Nanobody substitutions against a bacterial N-acetyltransferase domain-containing protein

Target sequence: MITILKISNEEVADIVPLLKELYMELGEESESIEFLNENLINEILYSGLTDIYLAKYDNEKVGIFTLTENQAIYAGGKYGSLDEMYVIPEYRNKNIGKLMIDKIKEIGKEKSWERIDVTAPTEKIWERTVHFYKNNGFVFTGPKLKLKINRHN

Starting nanobody sequence: QVQLQESGGGLVQAGGSLRLSCAASGTFFSRATMGWYRQAPGKEREFVAAITYYGKAHYADSVKGRFTISRDNAKNTVYLQMNSLKPEDTAVYYCAVMALAYYGPDGPDYWGQGTQVTVSS

Structure prediction before any mutation:
Amino acid sequence: MITILKISNEEVADIVPLLKELYMELGEESESIEFLNENLINEILYSGLTDIYLAKYDNEKVGIFTLTENQAIYAGGKYGSLDEMYVIPEYRNKNIGKLMIDKIKEIGKEKSWERIDVTAPTEKIWERTVHFYKNNGFVFTGPKLKLKINRHN
Amino acid sequence: QVQLQESGGGLVQAGGSLRLSCAASGTFFSRATMGWYRQAPGKEREFVAAITYYGKAHYADSVKGRFTISRDNAKNTVYLQMNSLKPEDTAVYYCAVMALAYYGPDGPDYWGQGTQVTVSS
């Protein structure tokens, strides 16, 4: 039995290992992993803009996704960002990703979002993950670029 | 083209050991999660073990403590050391390359041809 539910405050510690595994697989620099801790997650949840959902198979934690509510004129108002999505290797042939996308679409409807955005990895090894998103209705909108800013203010 | 070549299967008595190897050719899989699946006659293919490119191993409950997965990224080769084998471990064992953070229903990106492991009582 697979369930996908918003986490409780008591579950914050439980999601840290899952996020760490995702960042390691993405090839994240040590900075991303070093940022990862319960205090940061609690601050993000306190903002009220980000929700975290945990997928369980029976009692085993098998997947996670996070959604952040944003606003933009080009998006027609409120929209969602799918910033993390992960399924542990043991469960990658059980269609859990589709169940997560269905839940994400349901959440977007409940929140009256105009669209949901995801940033897909660009390396060739991630090609099937990009195709998965496309098969679920996501379309390419352009490259995403970042500029690192030193946070002192 | 990606090809996966398994070796090391065979017939073994219960309580015995085997070591499976899987070599990947023509590939950039040093960043991939590699894994093993198995399929017994009349059953669905089931997960056995996986190892990430940075060495984190994952196991099915039925094999924890008995099987060890490892990899040699320089050789693009993954290994499965199978100890304390039981008749229930009899299956065709498939090497697989698993998409990182995979989300879809269709399983690993690439499969080997499989190697038979038979455990006699």
């Amino acid at each position: 039995m697979i369930t996908i539910l918003k986490i409780s405050n008591e579950e914050v510690a439980d999601i840290v290992p899952l996020l760490k595994e995702l960042y390691m697989e993405l090839g994240e620099e040590s900075e991303s992993i070093e940022f990862l801790n319960e205090n940061l997650i609690n601050e993000i949840l306190y903002s009220g803009l980000t929700d975290i959902y945990l997928a369980k198979y029976d009692n085993e934690k098998v997947g996670i996704f996070t959604l952040t509510e944003n606003q933009a004129i080009y998006a027609g108002g409120k929209y969602g960002s799918l910033d993390e999505m992960y399924v542990i290797p043991e469960y990658r042939n059980k269609n859990i990703g589709k169940l997560m996308i269905d839940k994400i679409k349901e959440i977007g409807k409940e929140k009256s979002w105009e669209r949901i955005d995801v940033t897909a990895p660009t390396e060739k090894i991630w090609e099937r993950t990009v195709h998965f998103y496309k098969n679920n209705g996501f379309v390419f909108t352009g490259p995403k670029l970042k500029l690192k800013i030193n946070r002192h203010n | 083209q990606v090809q996966l070549q398994e070796s090391g299967g065979g017939l073994v008595q219960a309580g015995g050991s085997l070591r499976l190897s899987c070599a990947a050719s023509g590939t950039f899989f040093s960043r991939a999660t590699m894994g093993w699946y198995r399929q017994a006659p009349g059953k669905e293919r089931e997960f056995v073990a996986a190892i990430t490119y940075y060495g984190k191993a994952h196991y099915a409950d039925s094999v924890k403590g008995r099987f060890t997965i490892s990899r040699d990224n320089a050789k693009n080769t993954v290994y499965l050391q199978m100890n304390s084998l039981k008749p229930e471990d009899t299956a065709v064992y498939y090497c697989a390359v698993m998409a990182l953070a995979y989300y879809g229903p269709d399983g690993p990106d690439y499969w080997g041809q499989g190697t038979q492991v038979t455990v006699s009582s």

The site on this N-acetyltransferase domain-containing protein takes in a helix carrying Glu21, Met24 and Glu25, a strand from Met85 to Val87, and the following loop with Pro89, Glu90, Arg92 and Asn93. It continues across a loop holding Glu123, Ile125 and Trp126 to a helix bearing Arg128, Thr129, Phe132 and Tyr133.

All structures and binding changes here are computed, not measured. Numbering is sequential along each chain, rather than by an antibody scheme. Every substitution is in the nanobody, and each variant is compared with the baseline, the best design up to that point.

1. Tyr54 to Met, in CDR2, likely makes the nanobody a much looser binder. The tyrosine rests against target Met24 and Glu25, while the methionine variant cannot be placed with confidence. A flexible chain may be a poor replacement for a flat ring here, but there are no reliable new contacts to check that against.

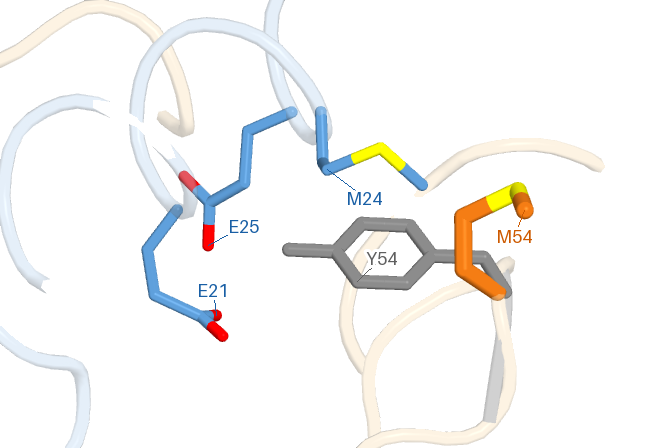
Tyr54 to Met laid onto the earlier design's pose, with the old side chain gray, the new one orange, and target Glu21, Met24 and Glu25 blue. Here and below, any dashes link polar atoms that lie close in one sampled model; the description keeps to bonds found in a majority of the models.

2. Here Tyr103 to Arg, in CDR3, is examined, and predicted binding is diminished. The tyrosine hydrogen bonds to the backbone of target Met85 and sits among Met85, Tyr86, Thr129, Phe132 and Tyr133. The arginine variant has no dependable pose, though a positive charge seems ill suited to that largely hydrophobic pocket.

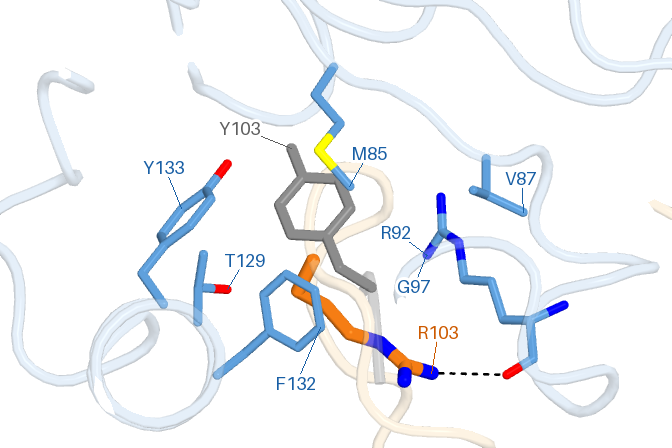
Tyr103 to Arg, with target residues including Met85, Thr129, Phe132 and Tyr133.

3. Binding is evaluated for His58 to Arg, in CDR2, which is predicted to hurt it. Histidine lies against target Pro89 and Glu90 and hydrogen bonds to the glutamate. Arginine looks like a natural partner for Glu90, but the variant's placement is uncertain. The compact ring may simply fit this loop better.

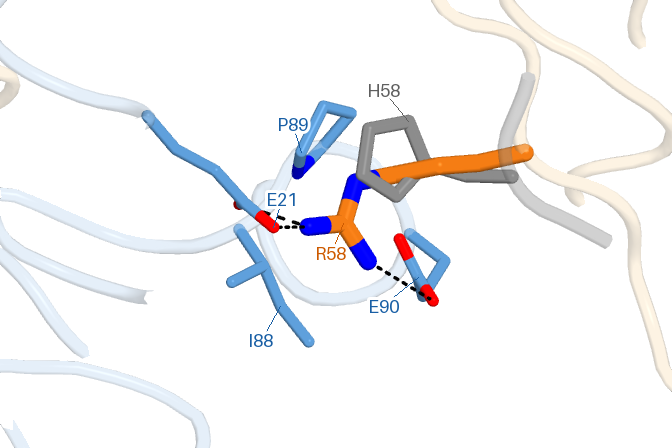
His58 to Arg, with target Glu21, Ile88, Pro89 and Glu90.

4. Tyr54 to Leu likely loosens binding a great deal. As with methionine, no trustworthy pose emerges to compare with the tyrosine's contacts at target Met24 and Glu25. Together, the two results suggest that hydrophobicity alone is not enough at this position.

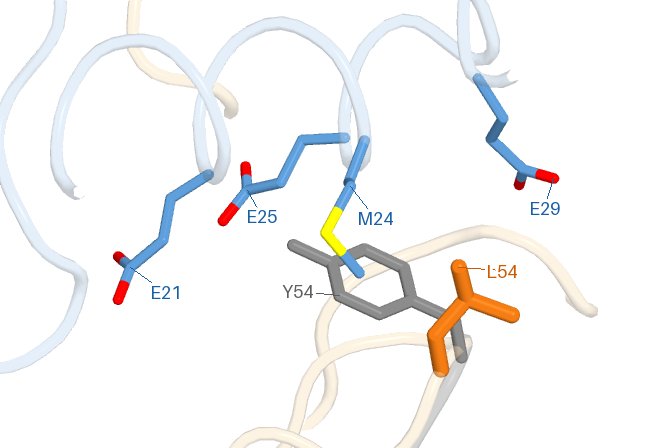
Tyr54 to Leu, with target Glu21, Met24, Glu25 and Glu29.

5. Next is Met98 to Gln, in CDR3, and predicted binding is enhanced. Methionine only leans on target Pro89 and Arg92. Glutamine keeps that contact and adds hydrogen bonds to the Pro89 backbone and to Arg92, plausibly because it has similar reach but ends in an amide that can both donate and accept. This variant becomes the baseline.

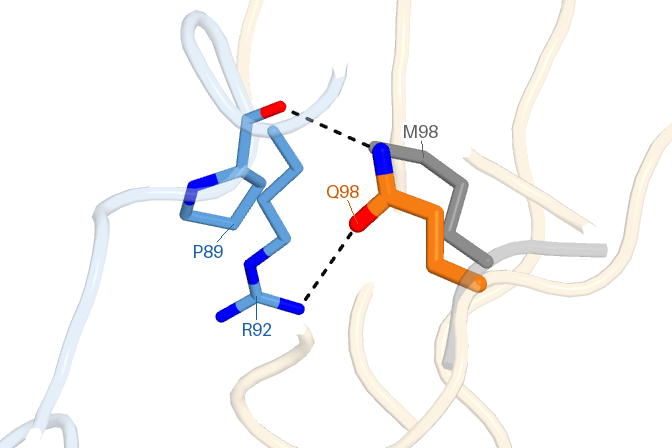
Met98 to Gln, with target Pro89 and Arg92.

6. Tyr102 to Lys, in CDR3, neither helps nor hurts predicted binding appreciably. The tyrosine only grazes target Val87, and the lysine only brushes Leu22, Leu26, Asp83, Met85 and Tyr133. Nanobody Tyr110 gains contact with target Arg128, while Gly107 loses its backbone hydrogen bond to it. These changes may cancel, and the baseline stays.

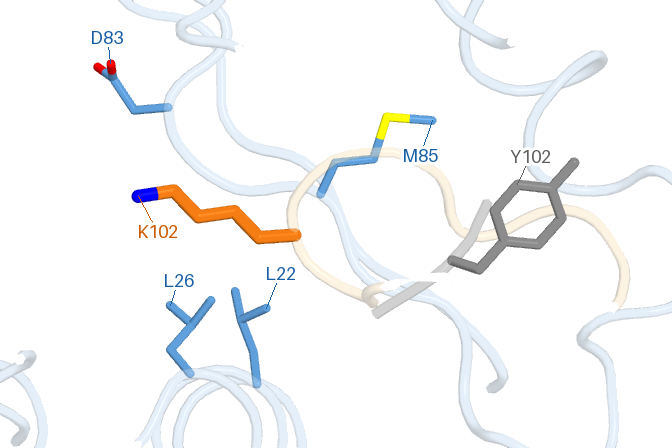
Tyr102 to Lys, with the old binder laid onto the new pose near target Leu22, Leu26, Asp83 and Met85.

7. Leu100 to Pro, Tyr102 to Arg and Pro105 to Phe together likely give a looser binder. Pro100 keeps the leucine's contact with target Trp126 but loses Ile125 and a backbone hydrogen bond to Thr129. Arg102 meets target Leu26 and bonds to the Asp83 backbone, and Phe105, at a previously unengaged position, reaches target Met85, Val87, Gly97, Phe132 and Tyr133. The added contacts do not explain the decline, and no single substitution can be blamed.

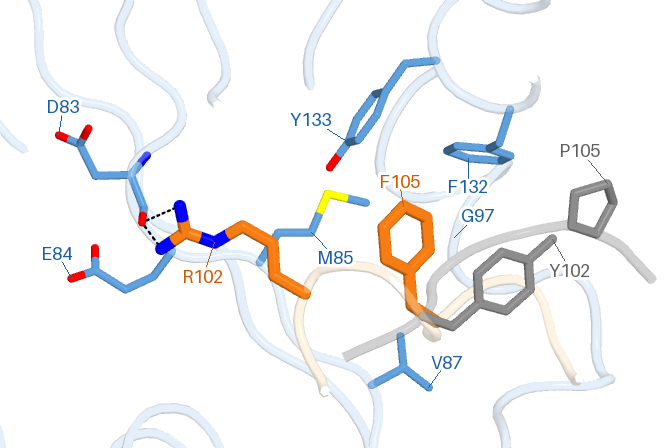
Tyr102 to Arg and Pro105 to Phe, with the old binder laid onto the new pose and target residues including Asp83, Met85, Val87 and Phe132.

8. Here Ala101 to Tyr, Tyr103 to Asp and Pro105 to Ser are examined together, and modelled binding is enhanced. In the Gln98 baseline, Ala101 makes only glancing contacts, and Tyr103 touches just target Val87. Now Tyr101 fills the pocket of target Met85, Tyr86, Thr129, Phe132 and Tyr133, hydrogen bonding to the Met85 backbone and to Tyr133. Asp103 lies against target Arg92 and Asn93, pairing backbone to backbone with Arg92, while position 105 still makes no lasting contact.

Elsewhere, nanobody Tyr102 meets target Phe132, and target Arg128 gains Tyr110 but loses its bond to Gly107. Having a tyrosine back in the pocket is an appealing explanation, though the credit belongs to the set. All three substitutions are carried forward.

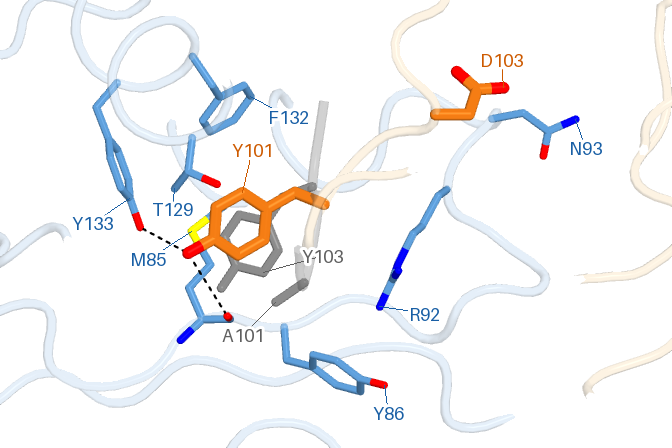
Ala101 to Tyr and Tyr103 to Asp, with the old binder laid onto the new pose and target residues including Met85, Arg92, Asn93 and Tyr133.

9. Binding is evaluated for Gly104 to Ser, which is predicted to leave it about the same. Glycine just skims target Arg128, and serine has no consistent partner, so there seems to be little to gain or lose. Gly104 stays.

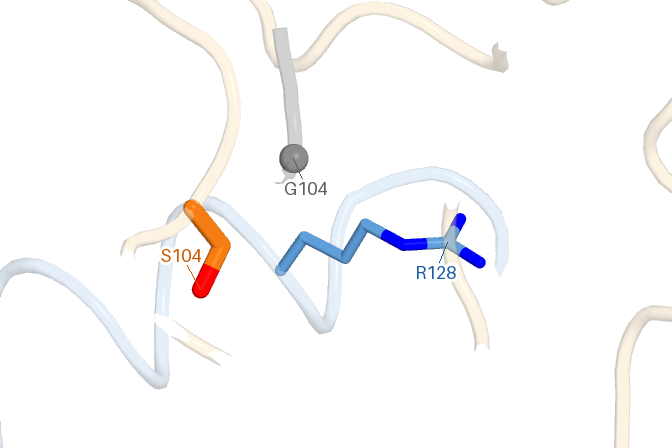
Gly104 to Ser, with target Arg128.

10. Ala99 to Pro likely makes the nanobody a looser binder. Proline keeps the alanine's contact with target Arg128 and shows a backbone hydrogen bond to Arg92. However, nanobody Tyr102 loses target Phe132, and Asp103 loses target Asn93. The constrained proline backbone may hold the rest of CDR3 in a less suitable shape.

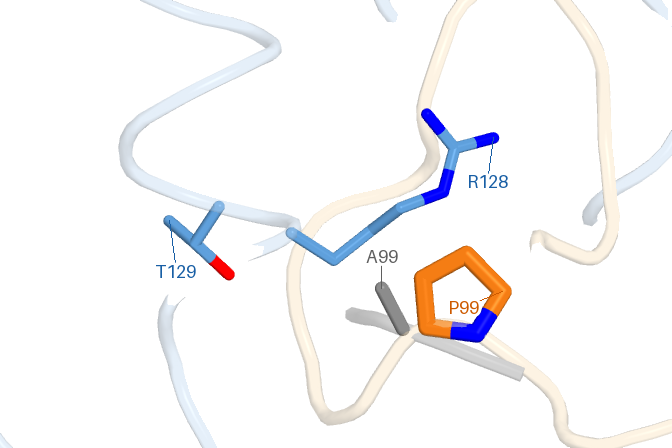
Ala99 to Pro, with target Arg128 and Thr129.

11. With Gln98 to Ser, predicted binding is greatly diminished. Serine still hydrogen bonds to target Arg92, but gives up the bond to the Pro89 backbone and the close fit against both residues. Nanobody Asp103 also loses its packing with target Arg92 and Asn93. Taken with the methionine result, this suggests position 98 needs both length and a polar tip.

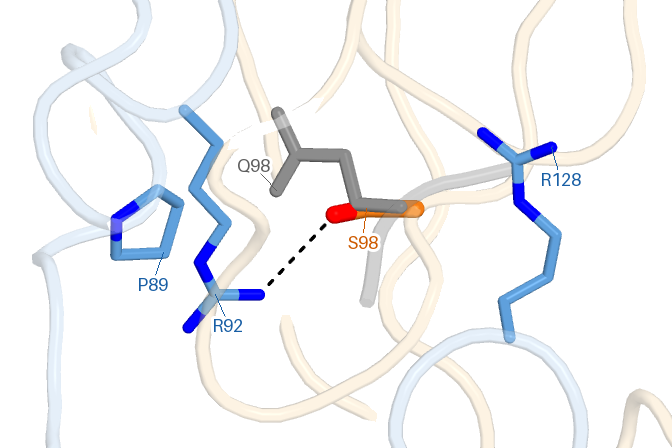
Gln98 to Ser, with target Pro89, Arg92 and Arg128.

12. Arg31 to Gly, in CDR1, is predicted to hurt binding badly. The arginine forms a salt bridge with target Glu123, bonds to the Leu26 backbone and lies along Ile125, whereas glycine hardly reaches Ile125. The nanobody settles differently, with Phe28 leaving target Ile125 and Tyr53 losing target Met24 and Glu25. Arg31 therefore seems to anchor the neighboring loops too.

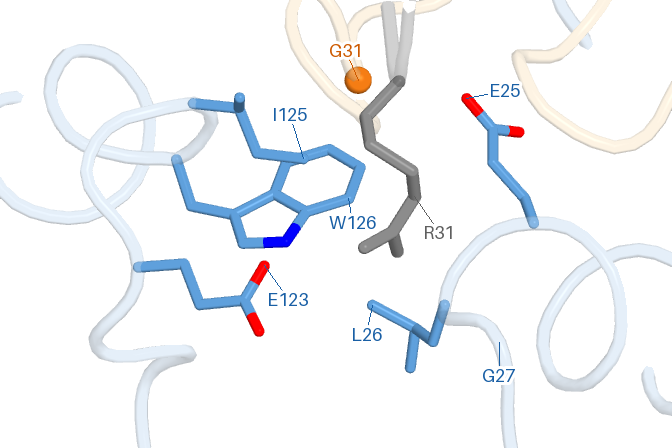
Arg31 to Gly, with target residues including Leu26, Glu123 and Ile125.

13. Gln98 to Met, Tyr101 to Ala and Asp103 to Tyr together likely give a much looser binder. Met98 retains target Pro89 but none of the glutamine's hydrogen bonds. Ala101 touches only target Thr129, and Tyr103 trades target Arg92 and Asn93 for Met85 without regaining its original fit. This is the starting sequence apart from Ser105, so that serine alone is unlikely to account for the earlier gain.

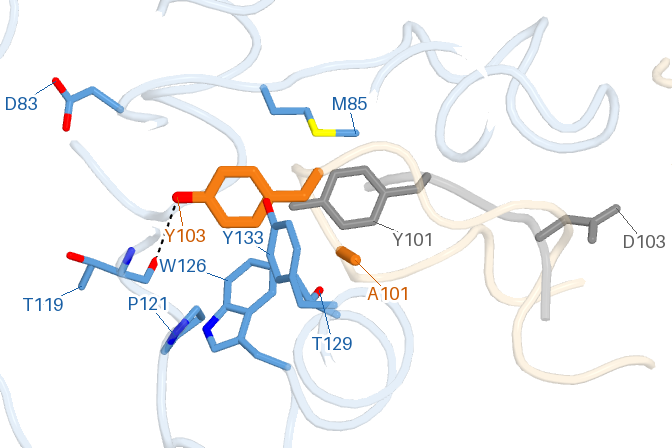
Asp103 to Tyr and Tyr101 to Ala, with the old binder laid onto the new pose and target residues including Met85, Thr129 and Tyr133.

14. Here Tyr101 to Asn is examined alone, and predicted binding is sharply diminished. Asparagine hydrogen bonds to the backbone of target Met85 and Val87 and stays against Met85 and Tyr86, but loses Thr129, Phe132 and Tyr133. This isolates position 101 and suggests that bonding to the strand cannot replace a ring long enough to span the pocket.

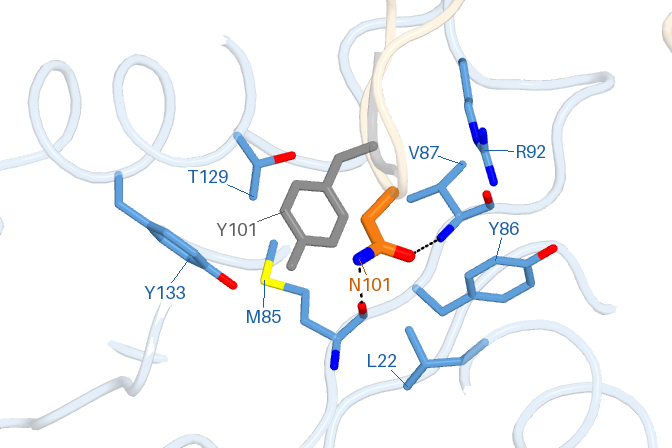
Tyr101 to Asn, with target residues including Met85, Tyr86, Val87 and Tyr133.

15. Binding is evaluated for Tyr54 to Gln, which hurts it in the prediction. Glutamine swaps the ring's contact with target Met24 for a hydrogen bond to that residue's backbone. Meanwhile, nanobody Tyr53 loses its own bond to that backbone and its contact with target Glu25. With methionine and leucine also disfavored, the aromatic ring looks like the useful feature at 54.

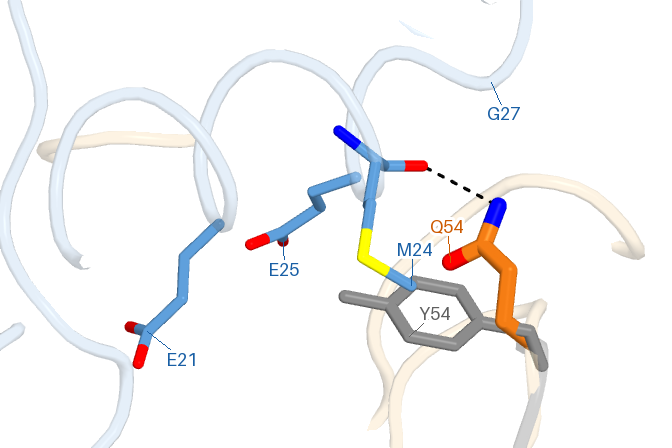
Tyr54 to Gln, with target Glu21, Met24, Glu25 and Gly27.

16. Gly107 to Glu, in CDR3, likely makes the nanobody a tighter binder. The glycine has no persistent target contact in this baseline, while glutamate forms a salt bridge with target Arg128. The gain presumably comes from giving that positive charge a partner from an otherwise idle position. Glu107 joins the baseline.

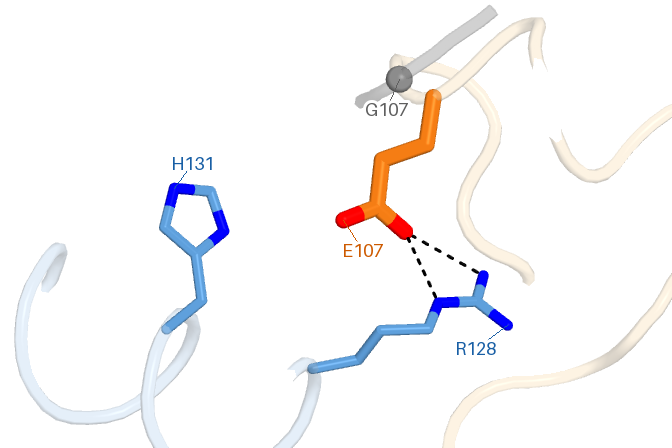
Gly107 to Glu, with target Arg128 and His131.

17. With Tyr53 to Phe, Tyr101 to Ser and Glu107 to Ala combined, modelled binding is greatly diminished. Phe53 lies against target Met24 and Glu25 but lacks the tyrosine's hydrogen bond to the Met24 backbone. Ser101 trades most of the pocket for contact with target Tyr86 and a backbone pairing with Val87, and Ala107 cannot keep the salt bridge to target Arg128. The nanobody repositions, and Asp103 loses its bond to target Arg92. The changes at 101 and 107 agree with earlier results, but the cost of Phe53 cannot be separated out.

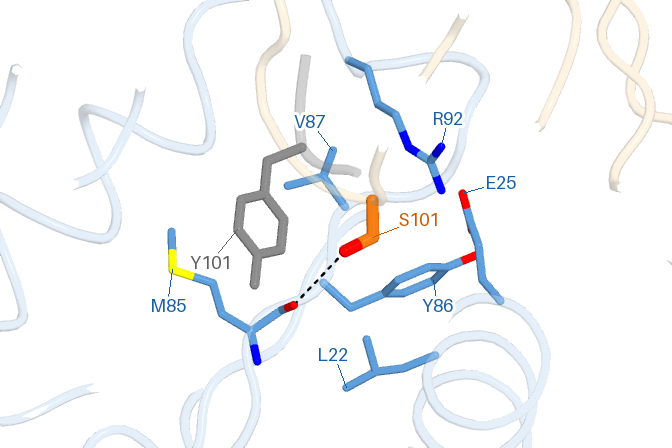
Tyr101 to Ser, with the old binder laid onto the new pose and target residues including Met85, Tyr86, Val87 and Arg92.

18. Leu100 to Tyr is predicted to hurt binding severely. In this baseline, leucine sits against target Glu25 and Tyr86, and its backbone bonds to Arg92. Tyrosine adds target Leu22 but loses that bond, and the binding pose moves. Nanobody Tyr101 loses its bond to target Met85, Asp103 its bond to target Arg92, and Glu107 its salt bridge to target Arg128, which Asp109 takes over. The larger ring probably pushes CDR3 out of place.

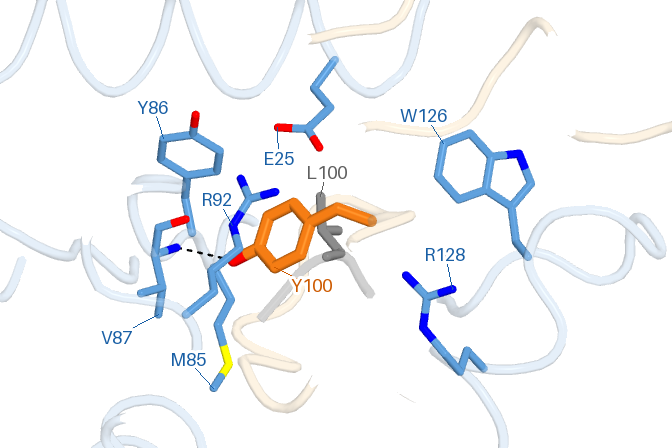
Leu100 to Tyr, with target residues including Glu25, Met85, Tyr86, Arg92 and Arg128.

The best design overall is variant 16, carrying Met98 to Gln, Ala101 to Tyr, Tyr103 to Asp, Pro105 to Ser and Gly107 to Glu. It is predicted to bind far better than the starting nanobody, and its interface is modelled with confidence.

Final nanobody sequence: QVQLQESGGGLVQAGGSLRLSCAASGTFFSRATMGWYRQAPGKEREFVAAITYYGKAHYADSVKGRFTISRDNAKNTVYLQMNSLKPEDTAVYYCAVQALYYDGSDEPDYWGQGTQVTVSS

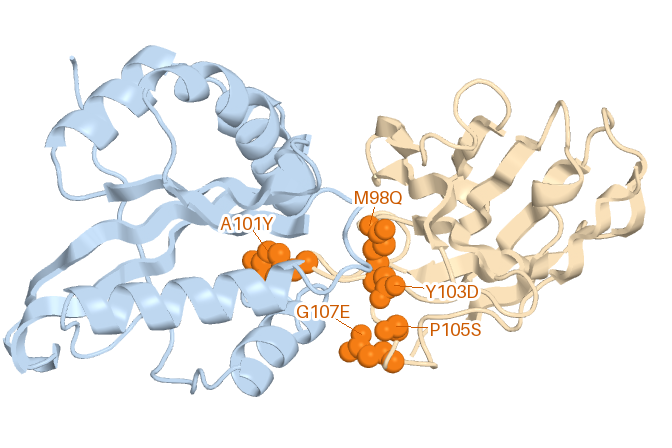
The whole final complex, with the target pale blue, the binder pale orange, and side chains that differ from the start as orange spheres.

So what does this target want? In CDR3, the predictions favor a tyrosine at 101, spanning the pocket from target Met85 and Tyr86 to Phe132 and Tyr133. They also favor a long polar side chain such as glutamine at 98 for target Pro89 and Arg92, and an acidic one at 107 for target Arg128. Asp103 fits against target Arg92 and Asn93, though it is never tested alone. Outside CDR3, they favor keeping Arg31 opposite target Glu123, tyrosines at 53 and 54 against the target's Met24 helix, and His58 at target Pro89 and Glu90.

The predictions argue against small side chains at 31, 98 and 101, nonaromatic ones at 54, arginine at 58, proline at 99 and a bulkier residue at 100. Positions 102 and 104 look more tolerant, on one isolated substitution each. Above all, they favor keeping the CDR3 contacts intact as a group, since a new local contact often comes with losses further along the loop.